User: The target is a DUF47 family protein from Mesorhizobium.

Target sequence: MTKKDSSAARTRAISAAVRRFPQFELAIYRLMDRSESFRDMCEELADAEFALSKVDEIRLELREPRRVEWEELVDRLVDEVGAVLNTDAVRKSATTPWPPR

Starting nanobody (VHH), numbered sequentially along the chain: QVQLVESGGGLVQPGGSLRLSCAASGRSARSVGMNWVRQPPGKGLEWVSGIFGPPGFTTYADSVEGRFTIIRDNDKKMVYLQMTSLKTEDTAVYYCAKGVSFGSVNGLAYEGQGTQVTVSS

Folding the sequences together gives this model.
């Protein structure tokens, strides 16, 4: 394994995005290959969702404040991913019939 | 592409102190989670400490709790590991890793060469 396992990270990022936006699955795959910022955004979404899934394993008095904060983070990342996907869909409908350079 | 670069290692006697630094670039400077992992000689990777999100929820392996402190400075795009009361068992190559962990190296991503810490009499 390289110090960075890009295949596993890519798989987790795609899964996180497709769970939220199954209607954009093909666009998600395309953007994973073409946009480092989109790839990073989806990786952050996967990380935030993982942390939230473990919130009940932390100290009891911290659980509710952290749950609120981490849910808000997930919501913001979902909004960011959704914004990129919707912008991509509009651009595709407006481009020429041959692929962009 | 994530760029994580570790520094600050060296040779120190037992009981000594060191501060490790991790310079993050790109989106990793604002990653939701950052960690330190280490590789002792001839062994696999071992999770040491992590920090997640604002305001900065910190976690530590039992073996380092009370001796090590993870610090994140988002303005400088730096993560630090302040190590005190060092033991020979702390000898390892230390890596800065992106991701969220509660005790495991699984799912963490590191990119740098690491920084060697040697604790020896």
């Amino acid at each position: 394994m390289t110090k960075k396992d890009s295949s596993a990270a890519r798989t987790r990022a795609i899964s996180a995005a497709v769970r939220r936006f199954p209607q954009f699955e093909l666009a998600i795959y395309r953007l994973m290959d073409r946009s480092e910022s989109f790839r990073d955004m989806c990786e952050e979404l996967a990380d935030a969702e993982f942390a939230l899934s473990k919130v009940d394993e932390i100290r009891l008095e911290l659980r509710e404040p952290r749950r609120v904060e981490w849910e808000e983070l997930v919501d913001r990342l979902v909004d960011e991913v959704g914004a990129v996907l919707n912008t991509d869909a509009v651009r595709k409908s407006a481009t020429t019939p041959w692929p962009p350079r | 592409q994530v760029q994580l670069v570790e520094s600050g290692g060296g040779l120190v006697q037992p009981g000594g102190s060191l501060r490790l630094s991790c310079a993050a670039s790109g989106r990793s400077a604002r990653s939701v989670g950052m960690n330190w992992v280490r590789q002792p000689p001839g062994k696999g990777l071992e999770w040491v400490s992590g920090i997640f999100g604002p305001p900065g929820f910190t976690t530590y392996a039992d073996s380092v709790e009370g001796r090590f402190t993870i610090i994140r400075d988002n303005d400088k795009k730096m993560v630090y590991l302040q190590m005190t009361s060092l033991k020979t068992e702390d000898t390892a190559v230390y890596y800065c890793a992106k991701g969220v962990s509660f005790g495991s190296v699984n799912g963490l991503a590191y990119e740098g060469q690491g920084t060697q810490v040697t604790v020896s009499s």

Advisor: All structures and binding effects described here are computed predictions, not measurements.

User: The first step is F57→S in the binder. What happens?

Advisor: It ranks worse than the start, which remains the incumbent. F57 rests against target I58 and W70, whereas the serine variant cannot be placed reliably. A small polar side chain probably cannot replace the ring's hydrophobic contact.

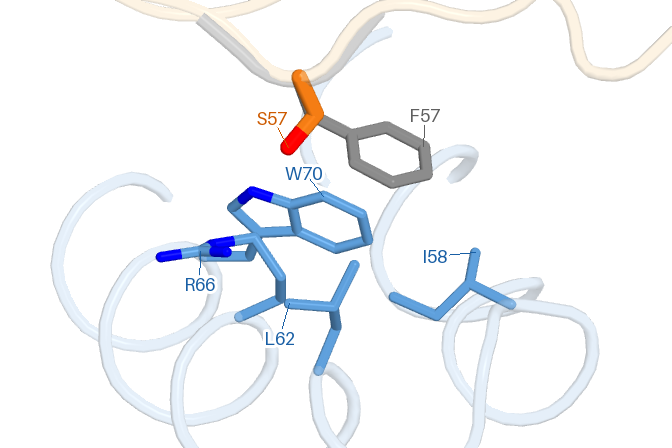
F57→S overlaid on the earlier pose, with the old side chain gray, the new one orange and target I58, L62, R66 and W70 blue. In every panel, a dashed line is a polar contact in that particular model; the discussion ignores those that don't recur across predictions.

User: What about R27→K + G99→V?

Advisor: Predicted affinity falls sharply. In the incumbent, R27 lies against target D40 and G99 grazes target D47. The variant has no dependable pose, and this step cannot separate the two mutations' effects.

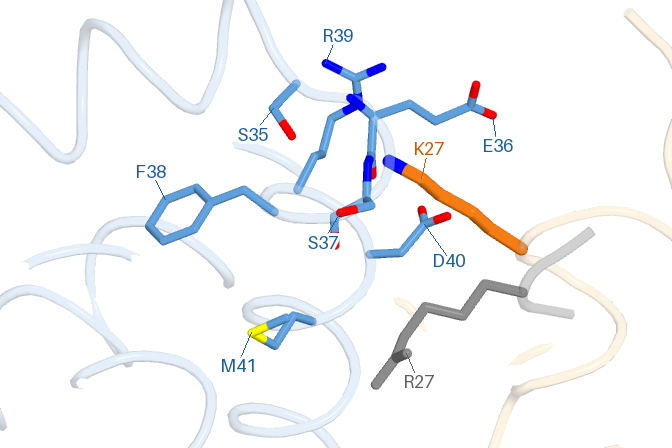
R27→K overlaid on the earlier pose, near target S37, D40 and M41.

User: And G99→H alone?

Advisor: It ranks far worse. The histidine's contacts are uncertain, but glycine's spot beside target D47 may have little room for a side chain, or the loop may need glycine's backbone flexibility.

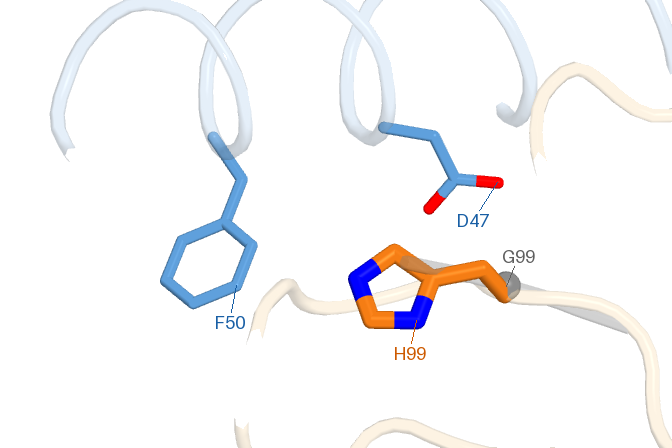
G99→H overlaid on the earlier pose, with target D47 and F50.

User: How does F102→Y fare?

Advisor: Predicted binding is reduced. F102 nestles against target K54, I58 and W70, while the tyrosine variant finds no convincing placement. The added hydroxyl may be awkward to bury on this largely nonpolar patch.

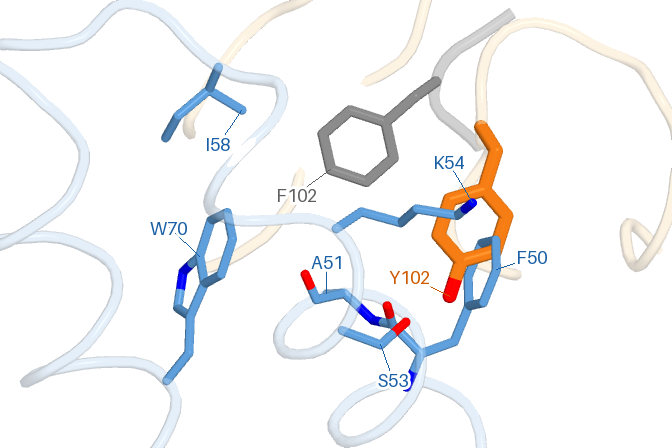
F102→Y overlaid on the earlier pose, with target K54, I58 and W70.

User: What does V100→Y + F102→P do?

Advisor: The pair ranks worse. V100 contacts target D47, F50 and A51, next to the patch F102 covers, and the new contacts are unresolved. Tyrosine could crowd the site, while proline removes an aromatic ring and constrains the loop. Either might be responsible.

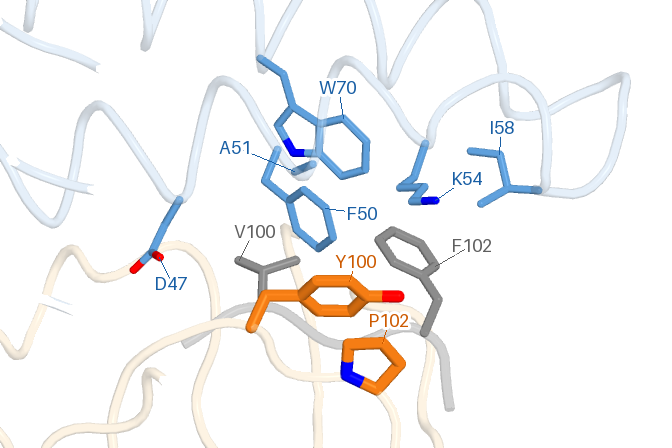
V100→Y + F102→P with target D47, F50, A51, K54, I58 and W70.

User: What about G99→E?

Advisor: Predicted affinity falls, and no reliable pose emerges. Glutamate could be repelled by target D47, but histidine fares poorly too, so losing glycine's small size or flexibility is the likelier shared cause.

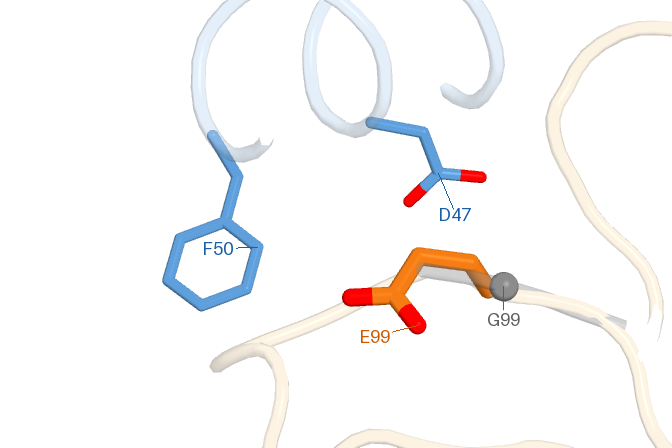
G99→E overlaid on the earlier pose, beside target D47 and F50.

User: And G99→D + F102→V?

Advisor: This ranks far worse. Aspartate would bring negative charge near target D47, and valine offers less surface than phenylalanine to target K54, I58 and W70. With two mutations and an uncertain pose, both explanations remain tentative.

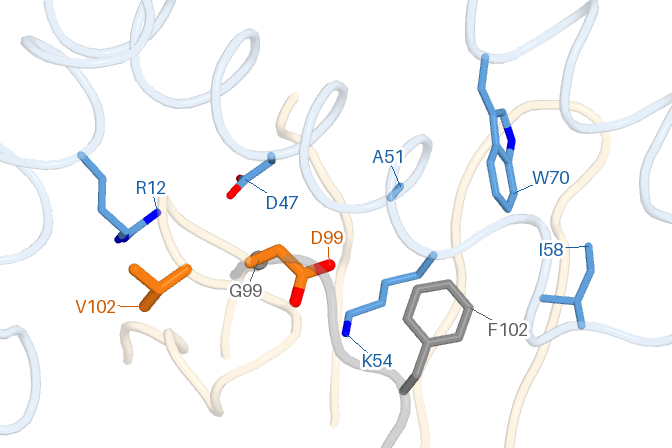
G99→D + F102→V overlaid on the earlier pose, with target D47, K54, I58 and W70.

User: What happens with R30→Y?

Advisor: It ranks better and becomes the incumbent. R30 only brushes target E44, and Y30 makes no persistent target contact. Elsewhere, binder V32 loses touch with target L73, and binder Y110 loses its backbone hydrogen bond to target K3. These contacts do not explain the gain.

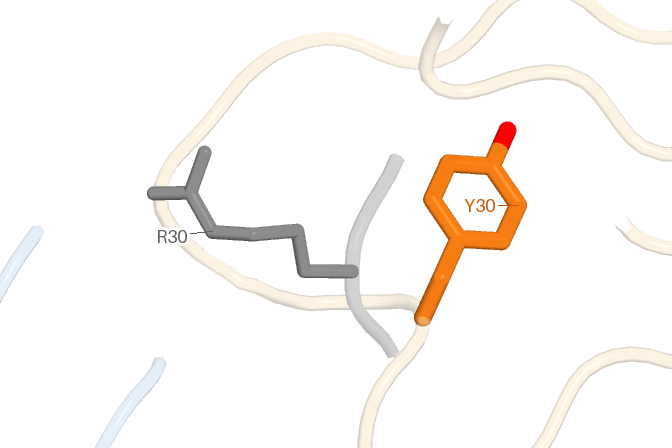
R30→Y, with no target residue near enough to draw.

User: How does L108→R compare with that incumbent?

Advisor: Predicted binding is reduced. L108 skims target T2, whereas R108 forms a salt bridge with target D47 but sits near the positive target R12. Binder P55 gains contact with target E69, but binder F102 loses target K54, and binder Y110 loses a backbone hydrogen bond to target K4. Repulsion and these losses may outweigh the salt bridge.

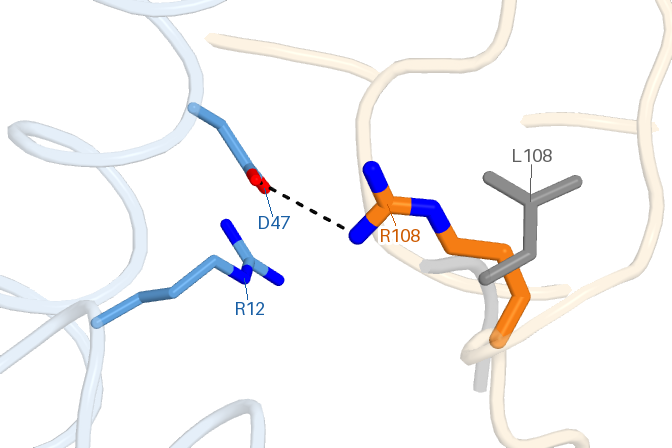
L108→R with target R12 and D47.

User: What about V100→I + A109→L?

Advisor: The variant ranks worse. V100 sits against target D47, F50 and A51, and A109 lightly touches target T2. Both replacements add bulk that may not fit, but there is no trustworthy pose to show whether either clashes.

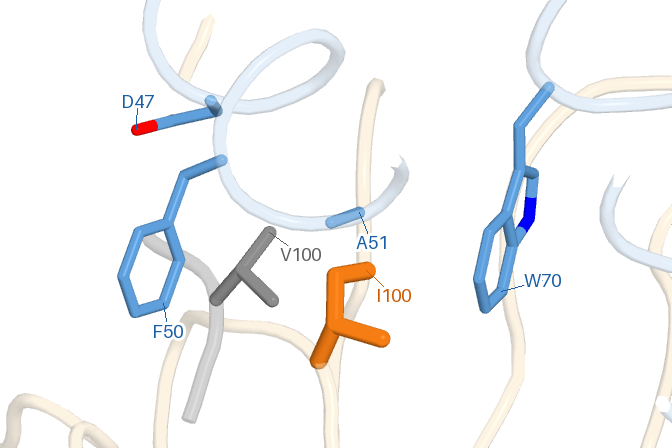
V100→I with target D47, F50, A51 and W70.

User: And R27→K by itself?

Advisor: Predicted affinity falls. In this incumbent, R27 lies along target D40 and M41 and forms salt bridges with target E44 and E80. The lysine variant keeps the charge yet cannot be placed with confidence, suggesting that arginine's reach and broad hydrogen-bonding tip matter.

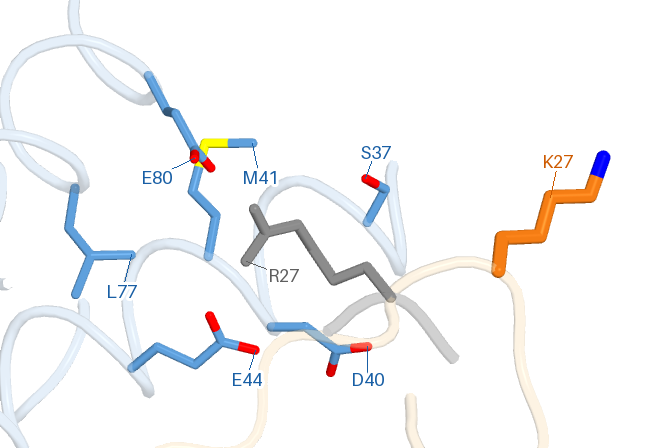
R27→K overlaid on the earlier pose, with target D40, M41, E44 and E80.

User: What does V100→Q do?

Advisor: It ranks worse, and nothing reliable replaces valine's contacts with target D47, F50 and A51. A compact nonpolar side chain may fit best here, which is also consistent with the paired tyrosine and isoleucine mutations.

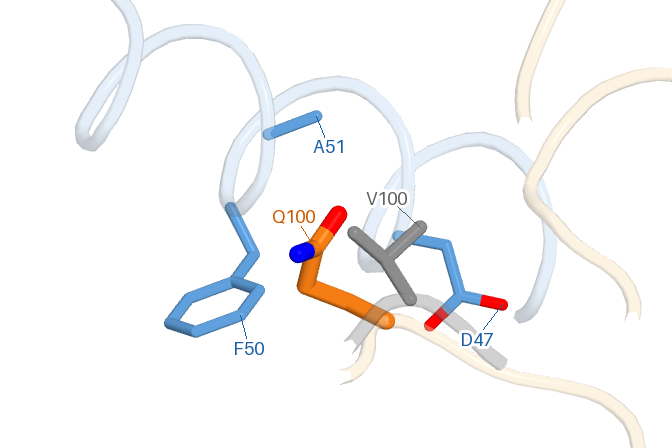
V100→Q overlaid on the earlier pose, with target D47, F50 and A51.

User: How about F52→Y + P55→S?

Advisor: Predicted affinity rises sharply, and both mutations join R30→Y in the incumbent. F52 contacts target A48, A51, W70 and L73, while Y52 keeps only W70. Where P55 simply leans on target R66, S55 hydrogen-bonds to R66 and E69, also reaching E69 through its backbone. Serine supplies a hydroxyl and a backbone NH that proline lacks, which plausibly suits this charged patch.

Elsewhere, binder S28 gains a hydrogen bond to target D47 and binder S31 a backbone hydrogen bond to target W70. Binder V32 leaves target E44, and binder F57 leaves target I58 and W70. The new polar network may explain the gain, but neither mutation can be credited alone.

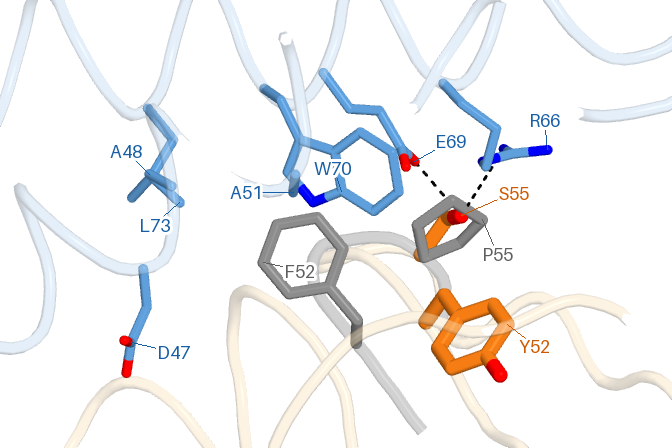
F52→Y + P55→S with target A48, A51, R66, E69, W70 and L73.

User: What does R27→K do in this background?

Advisor: It ranks far worse. Arginine's salt bridges to target E44 and E80 and its backbone hydrogen bond to target D40 give way to a glancing contact with D40. Binder V32 gains contact with target W70, but binder S31 loses its hydrogen bond there. Positive charge alone again appears insufficient.

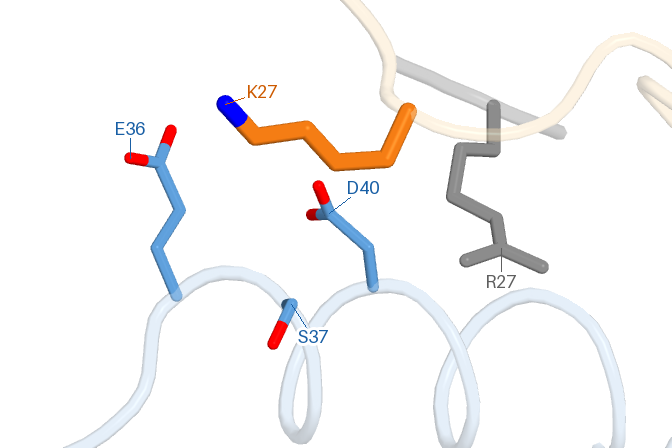
R27→K with the old binder overlaid on the new pose, near target E36, S37 and D40.

User: And F57→W?

Advisor: Predicted binding is improved, so W57 is carried forward. At this step F57 touches target L62 and R66, while W57 spreads across R66, E69 and W70. The larger ring probably covers this surface better, in keeping with the earlier loss on shrinking it to serine.

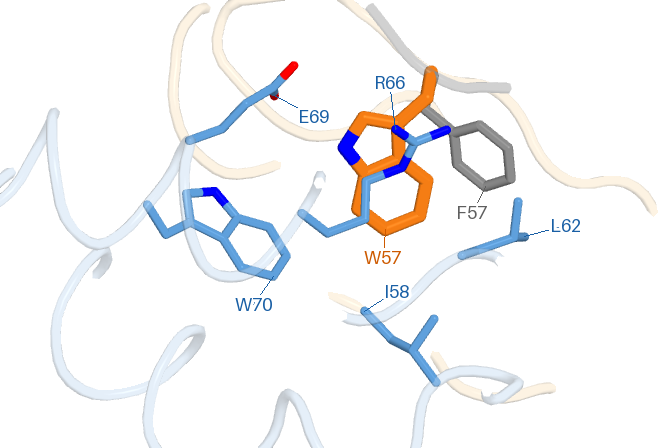
F57→W with target L62, R66, E69 and W70.

User: What about R27→W?

Advisor: Predicted affinity falls steeply. Tryptophan holds no lasting target contact, giving up arginine's interactions with target D40, M41, E44 and E80. Binder S28 and S31 also lose their hydrogen bonds to target D47 and W70. New contacts from binder V32 and P54 apparently cannot compensate.

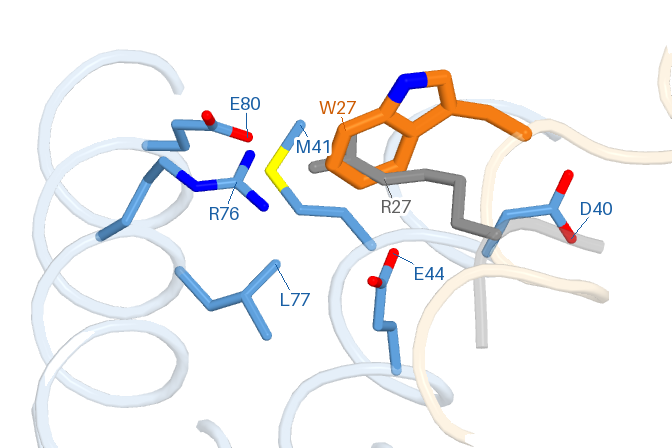
R27→W with target D40, M41, E44 and E80.

User: How does V32→H + Y52→V fare?

Advisor: It ranks far worse. V32 sits against target D47 and A48, whereas H32 meets E44, and V52 contacts target W70, which Y52 now only grazes. The pose shifts, costing binder R27 its backbone hydrogen bond to target D40 and its contact with M41, and binder S28 its hydrogen bond to target D47. Histidine may be too bulky, though its effect is not isolated.

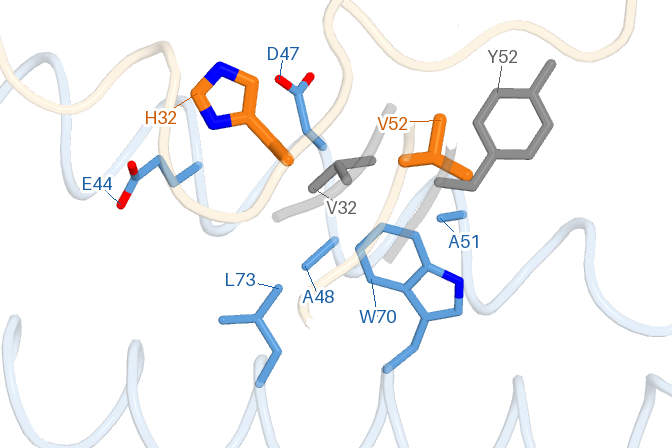
V32→H + Y52→V with target E44, D47, A48 and W70.

User: And R27→Y?

Advisor: Predicted binding is greatly reduced. Tyrosine merely brushes target D40 and E44, and the salt bridges disappear, as do the hydrogen bonds from binder S28 to target D47 and binder S31 to target W70. Binder V32 and V100 gain contacts, but a neutral ring seems a poor match for this acidic patch.

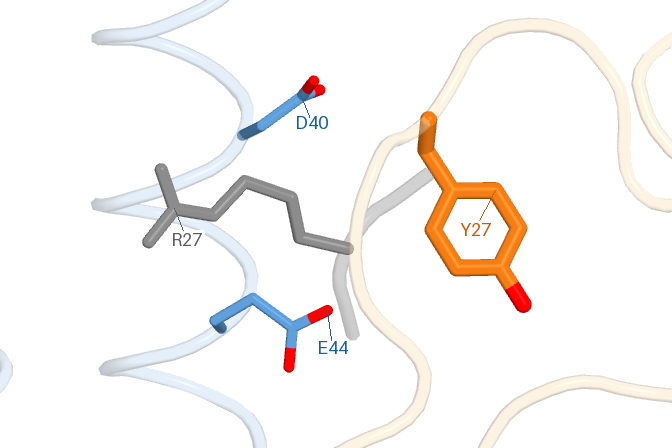
R27→Y with the old binder overlaid on the new pose, beside target D40 and E44.

User: What does G107→N do?

Advisor: Predicted binding is essentially unchanged, and the incumbent stays. G107 has no consistent target contact at this stage. Asparagine reaches target F50, but that touch appears to add little.

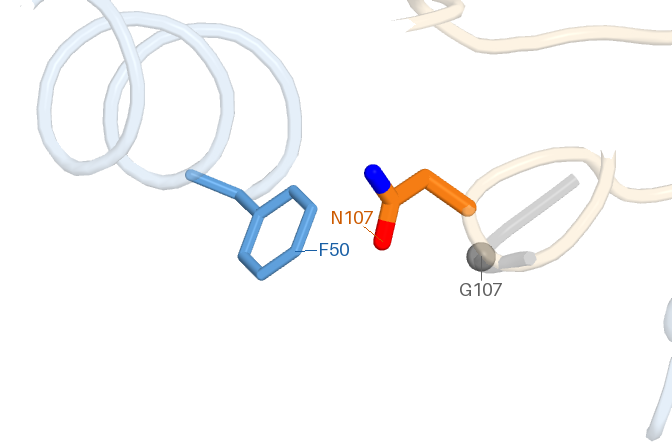
G107→N with target F50.

User: Which design ranks best overall?

Advisor: The one carrying R30→Y + F52→Y + P55→S + F57→W. It ranks far better than the start, and its interface is predicted with confidence.

Its sequence: QVQLVESGGGLVQPGGSLRLSCAASGRSAYSVGMNWVRQPPGKGLEWVSGIYGPSGWTTYADSVEGRFTIIRDNDKKMVYLQMTSLKTEDTAVYYCAKGVSFGSVNGLAYEGQGTQVTVSS

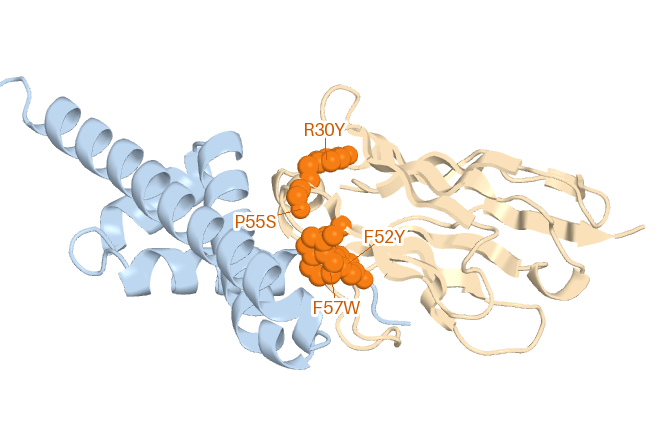
The final complex, with the target pale blue, the binder pale orange and side chains that differ from the start as orange spheres.

User: What does this target want from a binder?

Advisor: The predictions favor arginine at binder position 27, lying along target D40 and M41 and pairing with E44 and E80. Nearby, the binder's small polar S28 and S31 hydrogen-bond to target D47, E44 and W70, and its compact V32 meets target D47 and A48. Around target R66, E69 and W70, they favor a large aromatic at binder position 57 and a hydrogen-bonding serine at 55, the latter assessed only together with Y52. Binder Y30 is also preferred, for no evident reason.

In the binder's long loop, they favor glycine at 99, valine at 100 against target W70, and phenylalanine at 102 against target K54, E57 and I58. Binder Y110 and E111 hold the target's N-terminus through backbone hydrogen bonds and a salt bridge to K4, although no step varies them.

The changes to avoid are replacing binder R27, even with lysine, adding a side chain at 99, shrinking 57, making 100 or 102 larger and more polar, and putting positive charge at 108 beside target R12.